# Substitutions in a minibinder against a Lentisphaerota transcriptional repressor

The target was a transcriptional repressor from a Lentisphaerota bacterium.

Target sequence: MAKEQSQRLLDEAEGYCRRHGLRLTPGRRRVLAMLAERAEAMKAYDLLDSLTRPGERVMPPVVYRALDFWVSHGFVHRIASLNAYVVCGHPLHNHGCQLLICSHCGQALEVCNLRLREAILETARASGFHFEKVALEIHGRCPRCQGRAV

Starting binder: MKITIEWLDNGNKYTEEEEFEGESVEDVGTEYIEELAEEFKEDDIEDVYIEFIFRNGDDSKEFELRLR

A model of the two together, with the target as the first chain:
Amino acid sequence: MAKEQSQRLLDEAEGYCRRHGLRLTPGRRRVLAMLAERAEAMKAYDLLDSLTRPGERVMPPVVYRALDFWVSHGFVHRIASLNAYVVCGHPLHNHGCQLLICSHCGQALEVCNLRLREAILETARASGFHFEKVALEIHGRCPRCQGRAV
Amino acid sequence: MKITIEWLDNGNKYTEEEEFEGESVEDVGTEYIEELAEEFKEDDIEDVYIEFIFRNGDDSKEFELRLR
Repeated sequence: MAKEQSQRLLDEAEGYCRRHGLRLTPGRRRVLAMLAERAEAMKAYDLLDSLTRPGERVMPPVVYRALDFWVSHGFVHRIASLNAYVVCGHPLHNHGCQLLICSHCGQALEVCNLRLREAILETARASGFHFEKVALEIHGRCPRCQGRAV
Repeated sequence: MKITIEWLDNGNKYTEEEEFEGESVEDVGTEYIEELAEEFKEDDIEDVYIEFIFRNGDDSKEFELRLR
């Protein structure tokens, strides 16, 4: 939401790409910037529509490749059940953060509960797995959809 | 004409529906693939292999985009 936070995320992504020898292509930058400006989850359809400008063609395969790039590097969370994407509030510390998703309105809230994260990782280790990636979605109803509607 | 585009990219399957000005699924698909190839080249993206299916009703055409 705040332009400072959006710019910080973009600066962080630029630094990340340089440190890891990754290319920050124009398409990758455009997609991250669009998501960062909203600061809320965007369905893929809405993202594609918002990227379309007069006289400019938006090609979905380019956009989805850019989204996959940011998801794989922890800058974006994918909400599979909604085919929606949201920027990560803590991209460099986002191993195992959880998403609270309202099944009624689609609002997504990121929660980074360290105790829950640790329990998930320990469960994987106890089963002999090496941690590579954790994704947890909690579907329910947000306070607004529970009857606090304005 | 309304066309459903399905594609497989790195094992991930996608579907989108788009409106096109055009006479045939084959012509629309050919132009789409050529534009997409150009856009990937401008972004300096390599090692692309994507399989497409363009559908309009009972009419469908398959395409392949490969960049090394």

All structures and changes in binding described here were computed rather than measured.

## The binder's helix and the target's M59 to V62

In the models, E39->L seemed to leave affinity intact. The glutamate, on the binder's helix, had rested against target V62, whereas the leucine lay against target M59. Binder F40 lost touch with target P61, and binder D43 lost its hydrogen bond to the backbone of target G27. A greasier side chain here brought no net gain, and the starting design remained the parent.

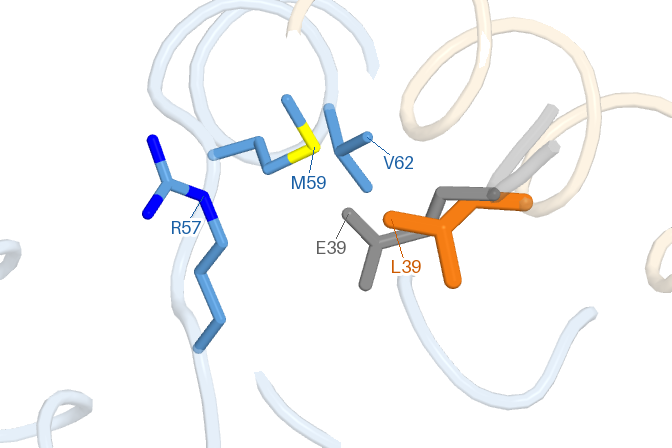
E39->L near target R57, M59 and V62, with the old side chain gray, the new one orange and target residues blue. Throughout, dashed lines are the polar contacts of just the one model drawn; a bond that most other predictions lack is treated as absent in the text.

Next came L36->F + E39->M + D43->S, which was predicted to worsen binding sharply. In the parent these helix residues had covered the target from M59, P61 and V62 across to T25 and G27. The mutant had no reliable placement on the target, so crowding by the phenylalanine was only one possible explanation.

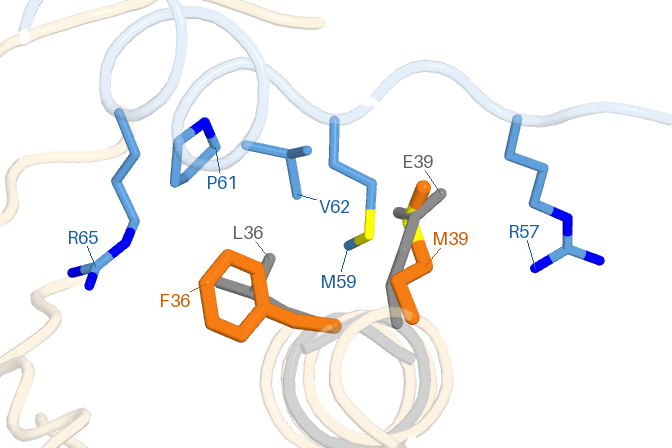
L36->F and E39->M near target M59, P61 and V62.

What was modeled next was E18->D + E35->I, and it appeared to leave binding unaffected. Both glutamates, one on the binder's second strand and one on its helix, had formed salt bridges with target R57. The shorter D18 kept its bridge, while I35 retained only the contact with target M59. The bridge from position 35 therefore looked dispensable, but the parent stayed.

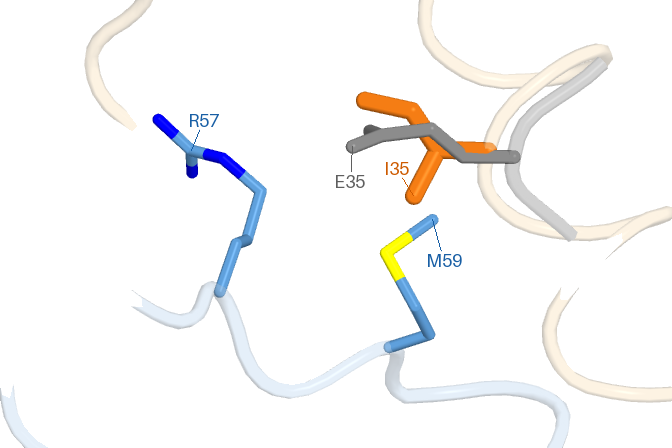
E35->I beside target R57 and M59.

## Aromatic residues facing the target's P61 to D68

When Y14->L + F20->Y + L36->I was applied, predicted binding fell steeply. Binder Y14, on the second strand, had lain against target Y64 and hydrogen-bonded to target D68, a double role that leucine cannot fill. Binder F20 had only grazed target R57, and L36 had sat on target M59 and P61. Losing the tyrosine was a plausible cause, though with no dependable model of the complex the effects could not be separated.

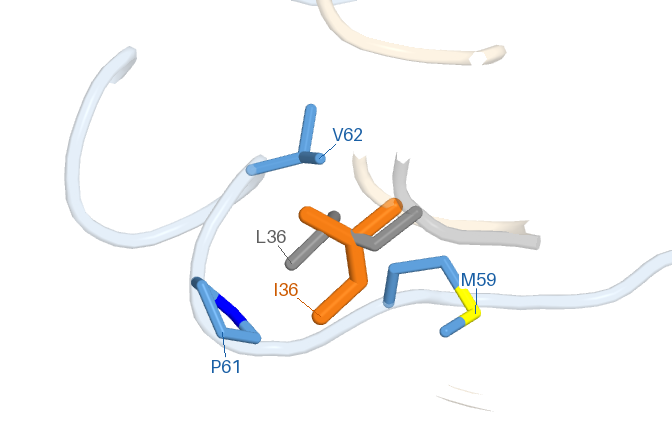
L36->I near target M59, P61 and V62.

F40->R + D44->Q + Y49->F seemed to diminish the computed affinity greatly, and the binding geometry became uncertain. The helix residue F40 had nestled among target P61, V62 and R65, so an arginine there would bring positive charge to a partly nonpolar, already basic spot. Glutamine also removed the charge with which loop residue D44 had paired with target R23. Binder Y49, on the third strand, had hardly reached target R65.

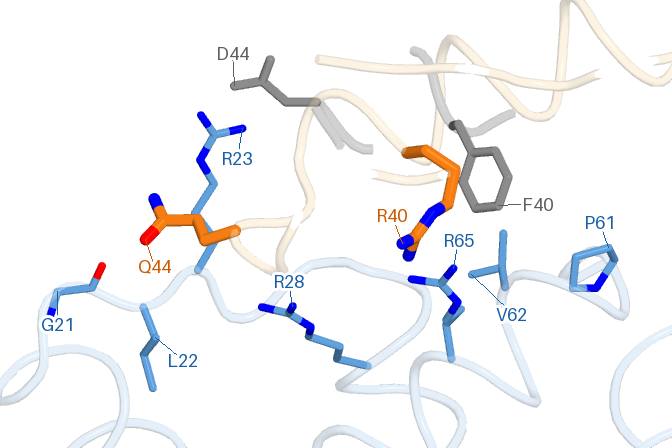
F40->R and D44->Q with target R23, R28, P61, V62 and R65.

Then came E18->Y + F40->Y + F52->A, also predicted to make binding much worse. It removed the charge facing target R57, added a hydroxyl to the ring beside target P61, and stripped away the third-strand ring that touched the same proline. No convincing complex emerged. Proline packs well against aromatic rings, so disturbing those around it may have been costly.

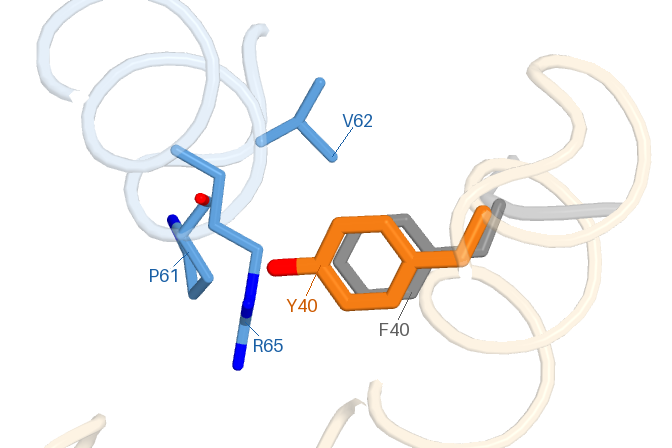
F40->Y beside target P61, V62 and R65.

## Around the target's V62 and R65

The next mutant, E39->V + I45->E, appeared to enhance modeled binding. V39 kept the contact with target V62, now with a small nonpolar side chain. In the loop after the helix, I45 had scarcely met target R65, but E45 formed a salt bridge with it. Binder N12 gained a hydrogen bond to target D68, and the backbone of binder D47 gained one to target R65.

As with E39->L, the F40 contact with target P61 and the D43 bond to target G27 disappeared. Better charge matching may have outweighed those losses, although neither substitution was tested alone. This mutant became the parent.

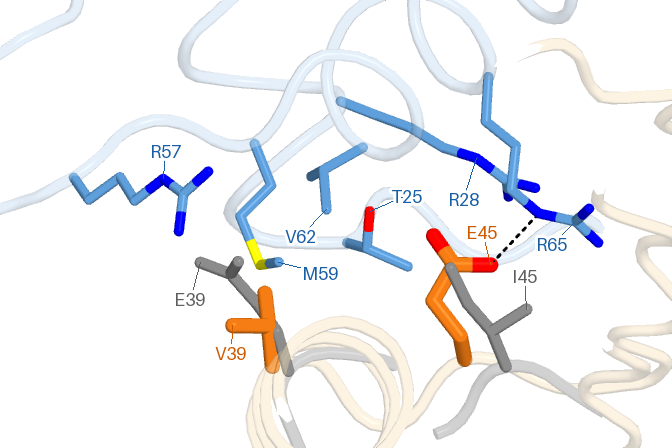
E39->V and I45->E with target R28, M59, V62 and R65.

With D9->E, predicted binding stayed flat. The aspartate, on the binder's first strand, already formed a salt bridge with target R65. The longer glutamate kept it and also leaned on the arginine, as did binder V48. Either acid seemed adequate, and the substitution was not kept.

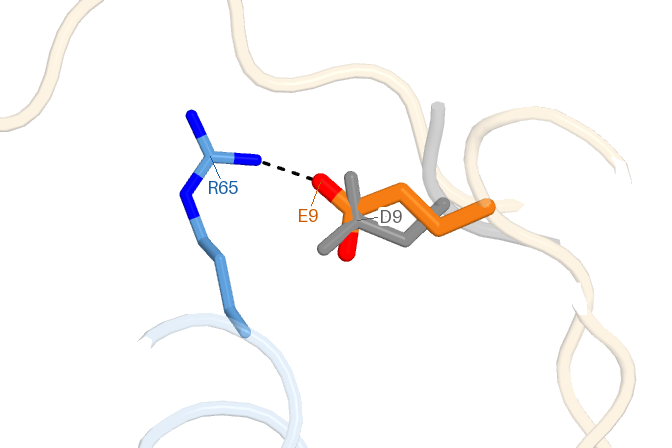
D9->E beside target R65.

## The helix face, from the target's R57 to its G27

L36->T seemed to enhance predicted affinity. Leucine had touched target M59 and P61, while the smaller threonine touched only P61. Farther along the helix, binder D43 met target P26 and recovered its bond to the G27 backbone, though binder E18 lost contact with target P60. Less bulk may have let the helix settle more favorably. This single substitution was carried forward.

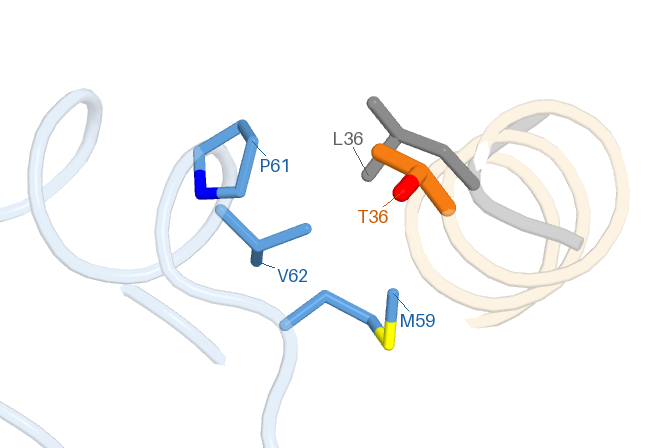
L36->T near target M59, P61 and V62.

Next was T36->L + F40->Y + D43->W, which was predicted to worsen binding. L36 regained target M59, and Y40 added packing and a backbone hydrogen bond at target P61. W43 gave up the aspartate's contacts with target P26 and the G27 backbone, and spread over target G27, V31, V58 and V62. The backbone of binder E46 also bonded to target R65. These richer contacts did not explain the decline, though undoing the favorable threonine probably contributed. The parent was retained.

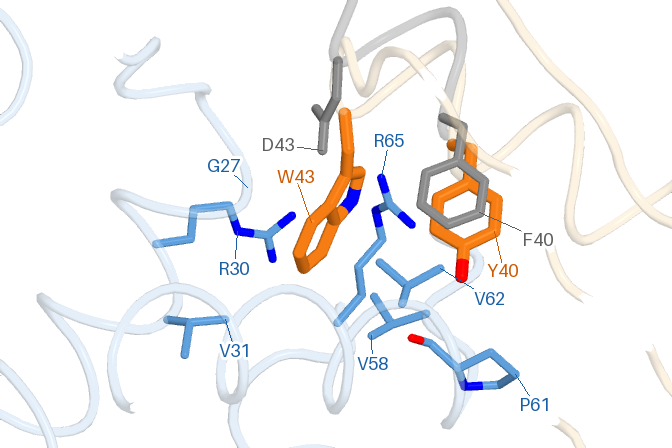
D43->W and F40->Y with target G27, V31, V58, P61, V62 and R65.

The modeled substitution E31->A appeared to leave binding unaffected. Neither side chain at this helix position made a lasting contact with the target, and binder D43 merely slipped off target P26. The parent was unchanged.

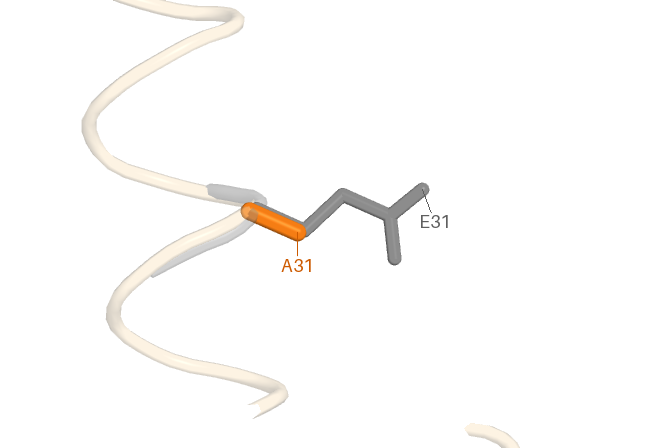
E31->A, with no target residue close enough to be drawn.

When F20->A + E35->D was applied, predicted binding held level. Alanine removed the second strand's glancing contact at this position with target R57. The shorter D35 lost both its packing and its salt bridge with that arginine but stayed on target M59. Again the R57 edge looked forgiving, and neither substitution was kept.

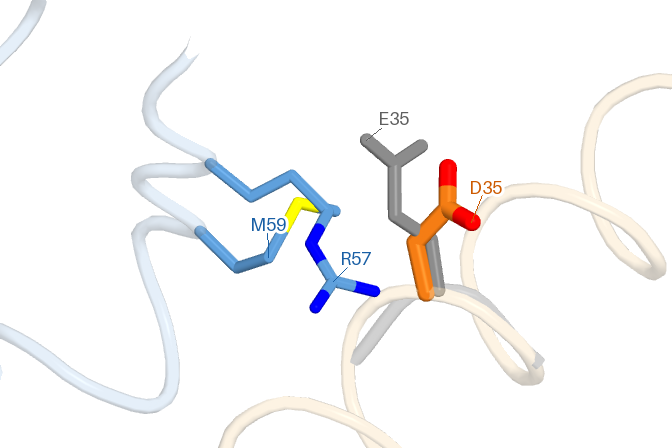
E35->D beside target R57 and M59.

N10->Q + D43->W + D44->G seemed to enhance the computed affinity. Loop residue N10 had made no stable contact, whereas Q10 reached target R65. Where D43 had touched target P26 and bonded to G27, W43 lay against target G27, R30, V31, V62 and V63, its backbone hydrogen-bonding to T25 and G27. G44 surrendered the salt bridge with target R23 but kept the backbone bond. Binder T36 and V39 picked up target M59, and F40 regained target P61.

Tryptophan had earlier appeared in a less favorable mutant, so its surroundings probably mattered. Here T36 and F40 were in place, and a flexible glycine may have helped seat the ring. No substitution could be credited alone, and all three entered the parent.

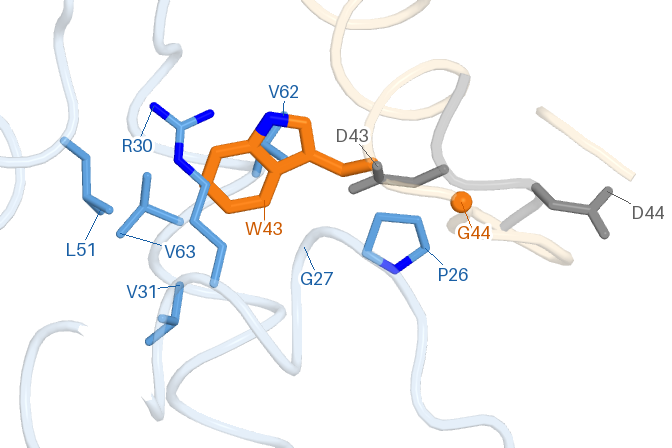
D43->W and D44->G with target G27, R30, V31, V62 and V63.

## The rim near the target's R57 and P60

Then came E18->K, which was predicted to leave binding alone. By now this strand glutamate only brushed target P60, and the lysine made no persistent contact. Binder E16 lost its hydrogen bond to target Y64. Even a charge reversal was tolerated at this peripheral site, though it was not adopted.

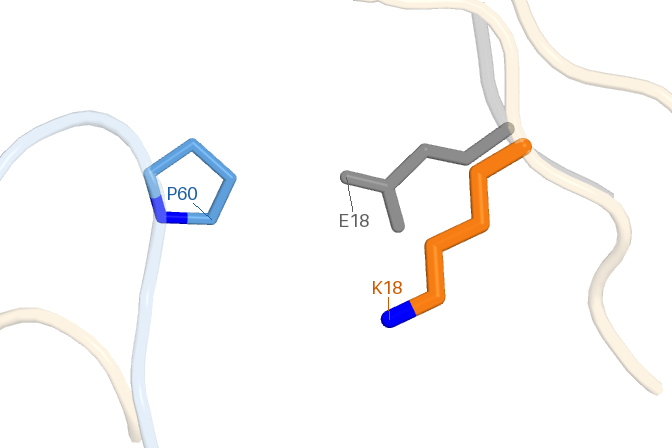
E18->K near target P60.

The modeled mutant E35->K + E38->D + V39->I also appeared to leave binding unaffected. On the helix, K35 lost the salt bridge but still lay along target R57 and M59, presumably through its aliphatic stem. Position 38 stayed out of contact, and I39 covered target M59 and V62 just as valine had. The parent stood.

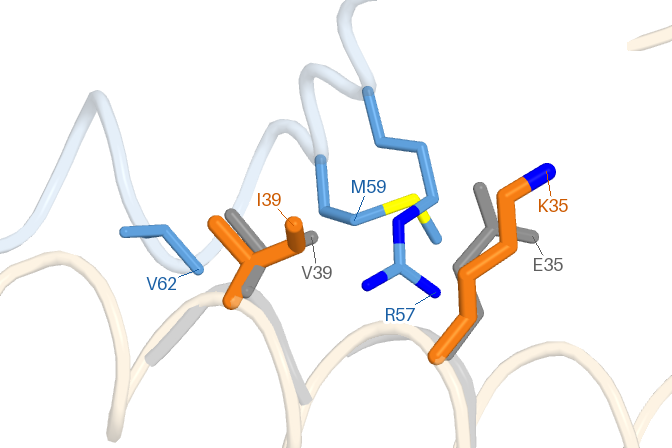
V39->I and E35->K with target R57, M59 and V62.

## The rings around the target's P61

When F40->L + F52->Y was applied, predicted binding dropped sharply. F40 had spanned target P61, V62 and R65, but leucine reached only V62. F52 had rested on target P61, which the tyrosine hardly touched. Binder Y32 also lost target P61, W43 lost target V63, and E45 lost a salt bridge with target R28. The aromatic cluster around the proline seemed to have loosened, though neither substitution could be singled out. The parent was kept.

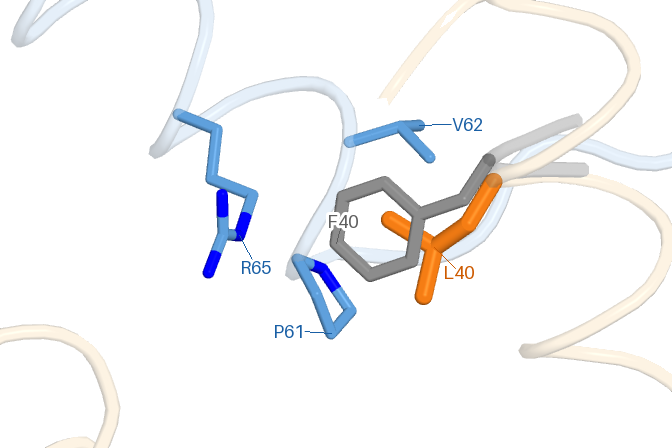
F40->L beside target P61, V62 and R65.

## The resulting interface

The best design overall carried N10->Q + L36->T + E39->V + D43->W + D44->G + I45->E. It was predicted to bind far better than the start, with a confidently modeled interface.

Final binder: MKITIEWLDQGNKYTEEEEFEGESVEDVGTEYIEETAEVFKEWGEEDVYIEFIFRNGDDSKEFELRLR

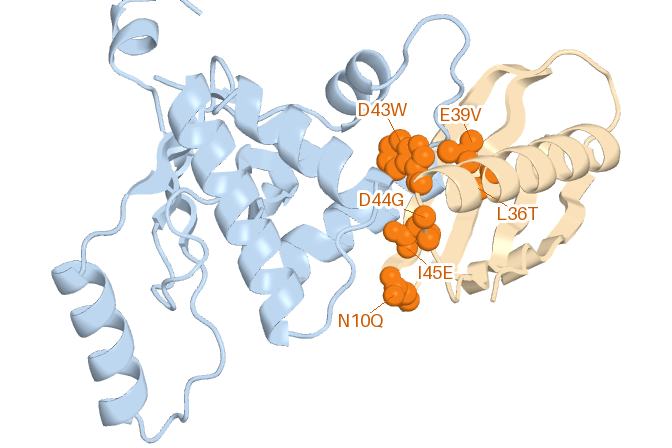
The final complex, with the target pale blue, the binder pale orange and side chains that differ from the start as orange spheres.

The predictions favored a largely nonpolar cover over target M59 to V62, with binder W7, Y32, F40 and F52 around P61, a small threonine at 36 and valine or isoleucine at 39. Beside it, binder W43, followed by G44, covered the patch around target G27, V31 and V63 while the backbone supplied hydrogen bonds. Binder acids at 9 and 45 suited target R65, with E45 also reaching R28, and binder Y14 served both target Y64 and D68.

The predictions argued against returning to leucine at 36 or replacing F40, F52 or Y14, although those three were only ever changed alongside other residues. Binder positions 18, 31, 35 and 38 were permissive, and salt bridges to target R57 appeared optional. Added contacts alone were no guarantee of better predicted binding.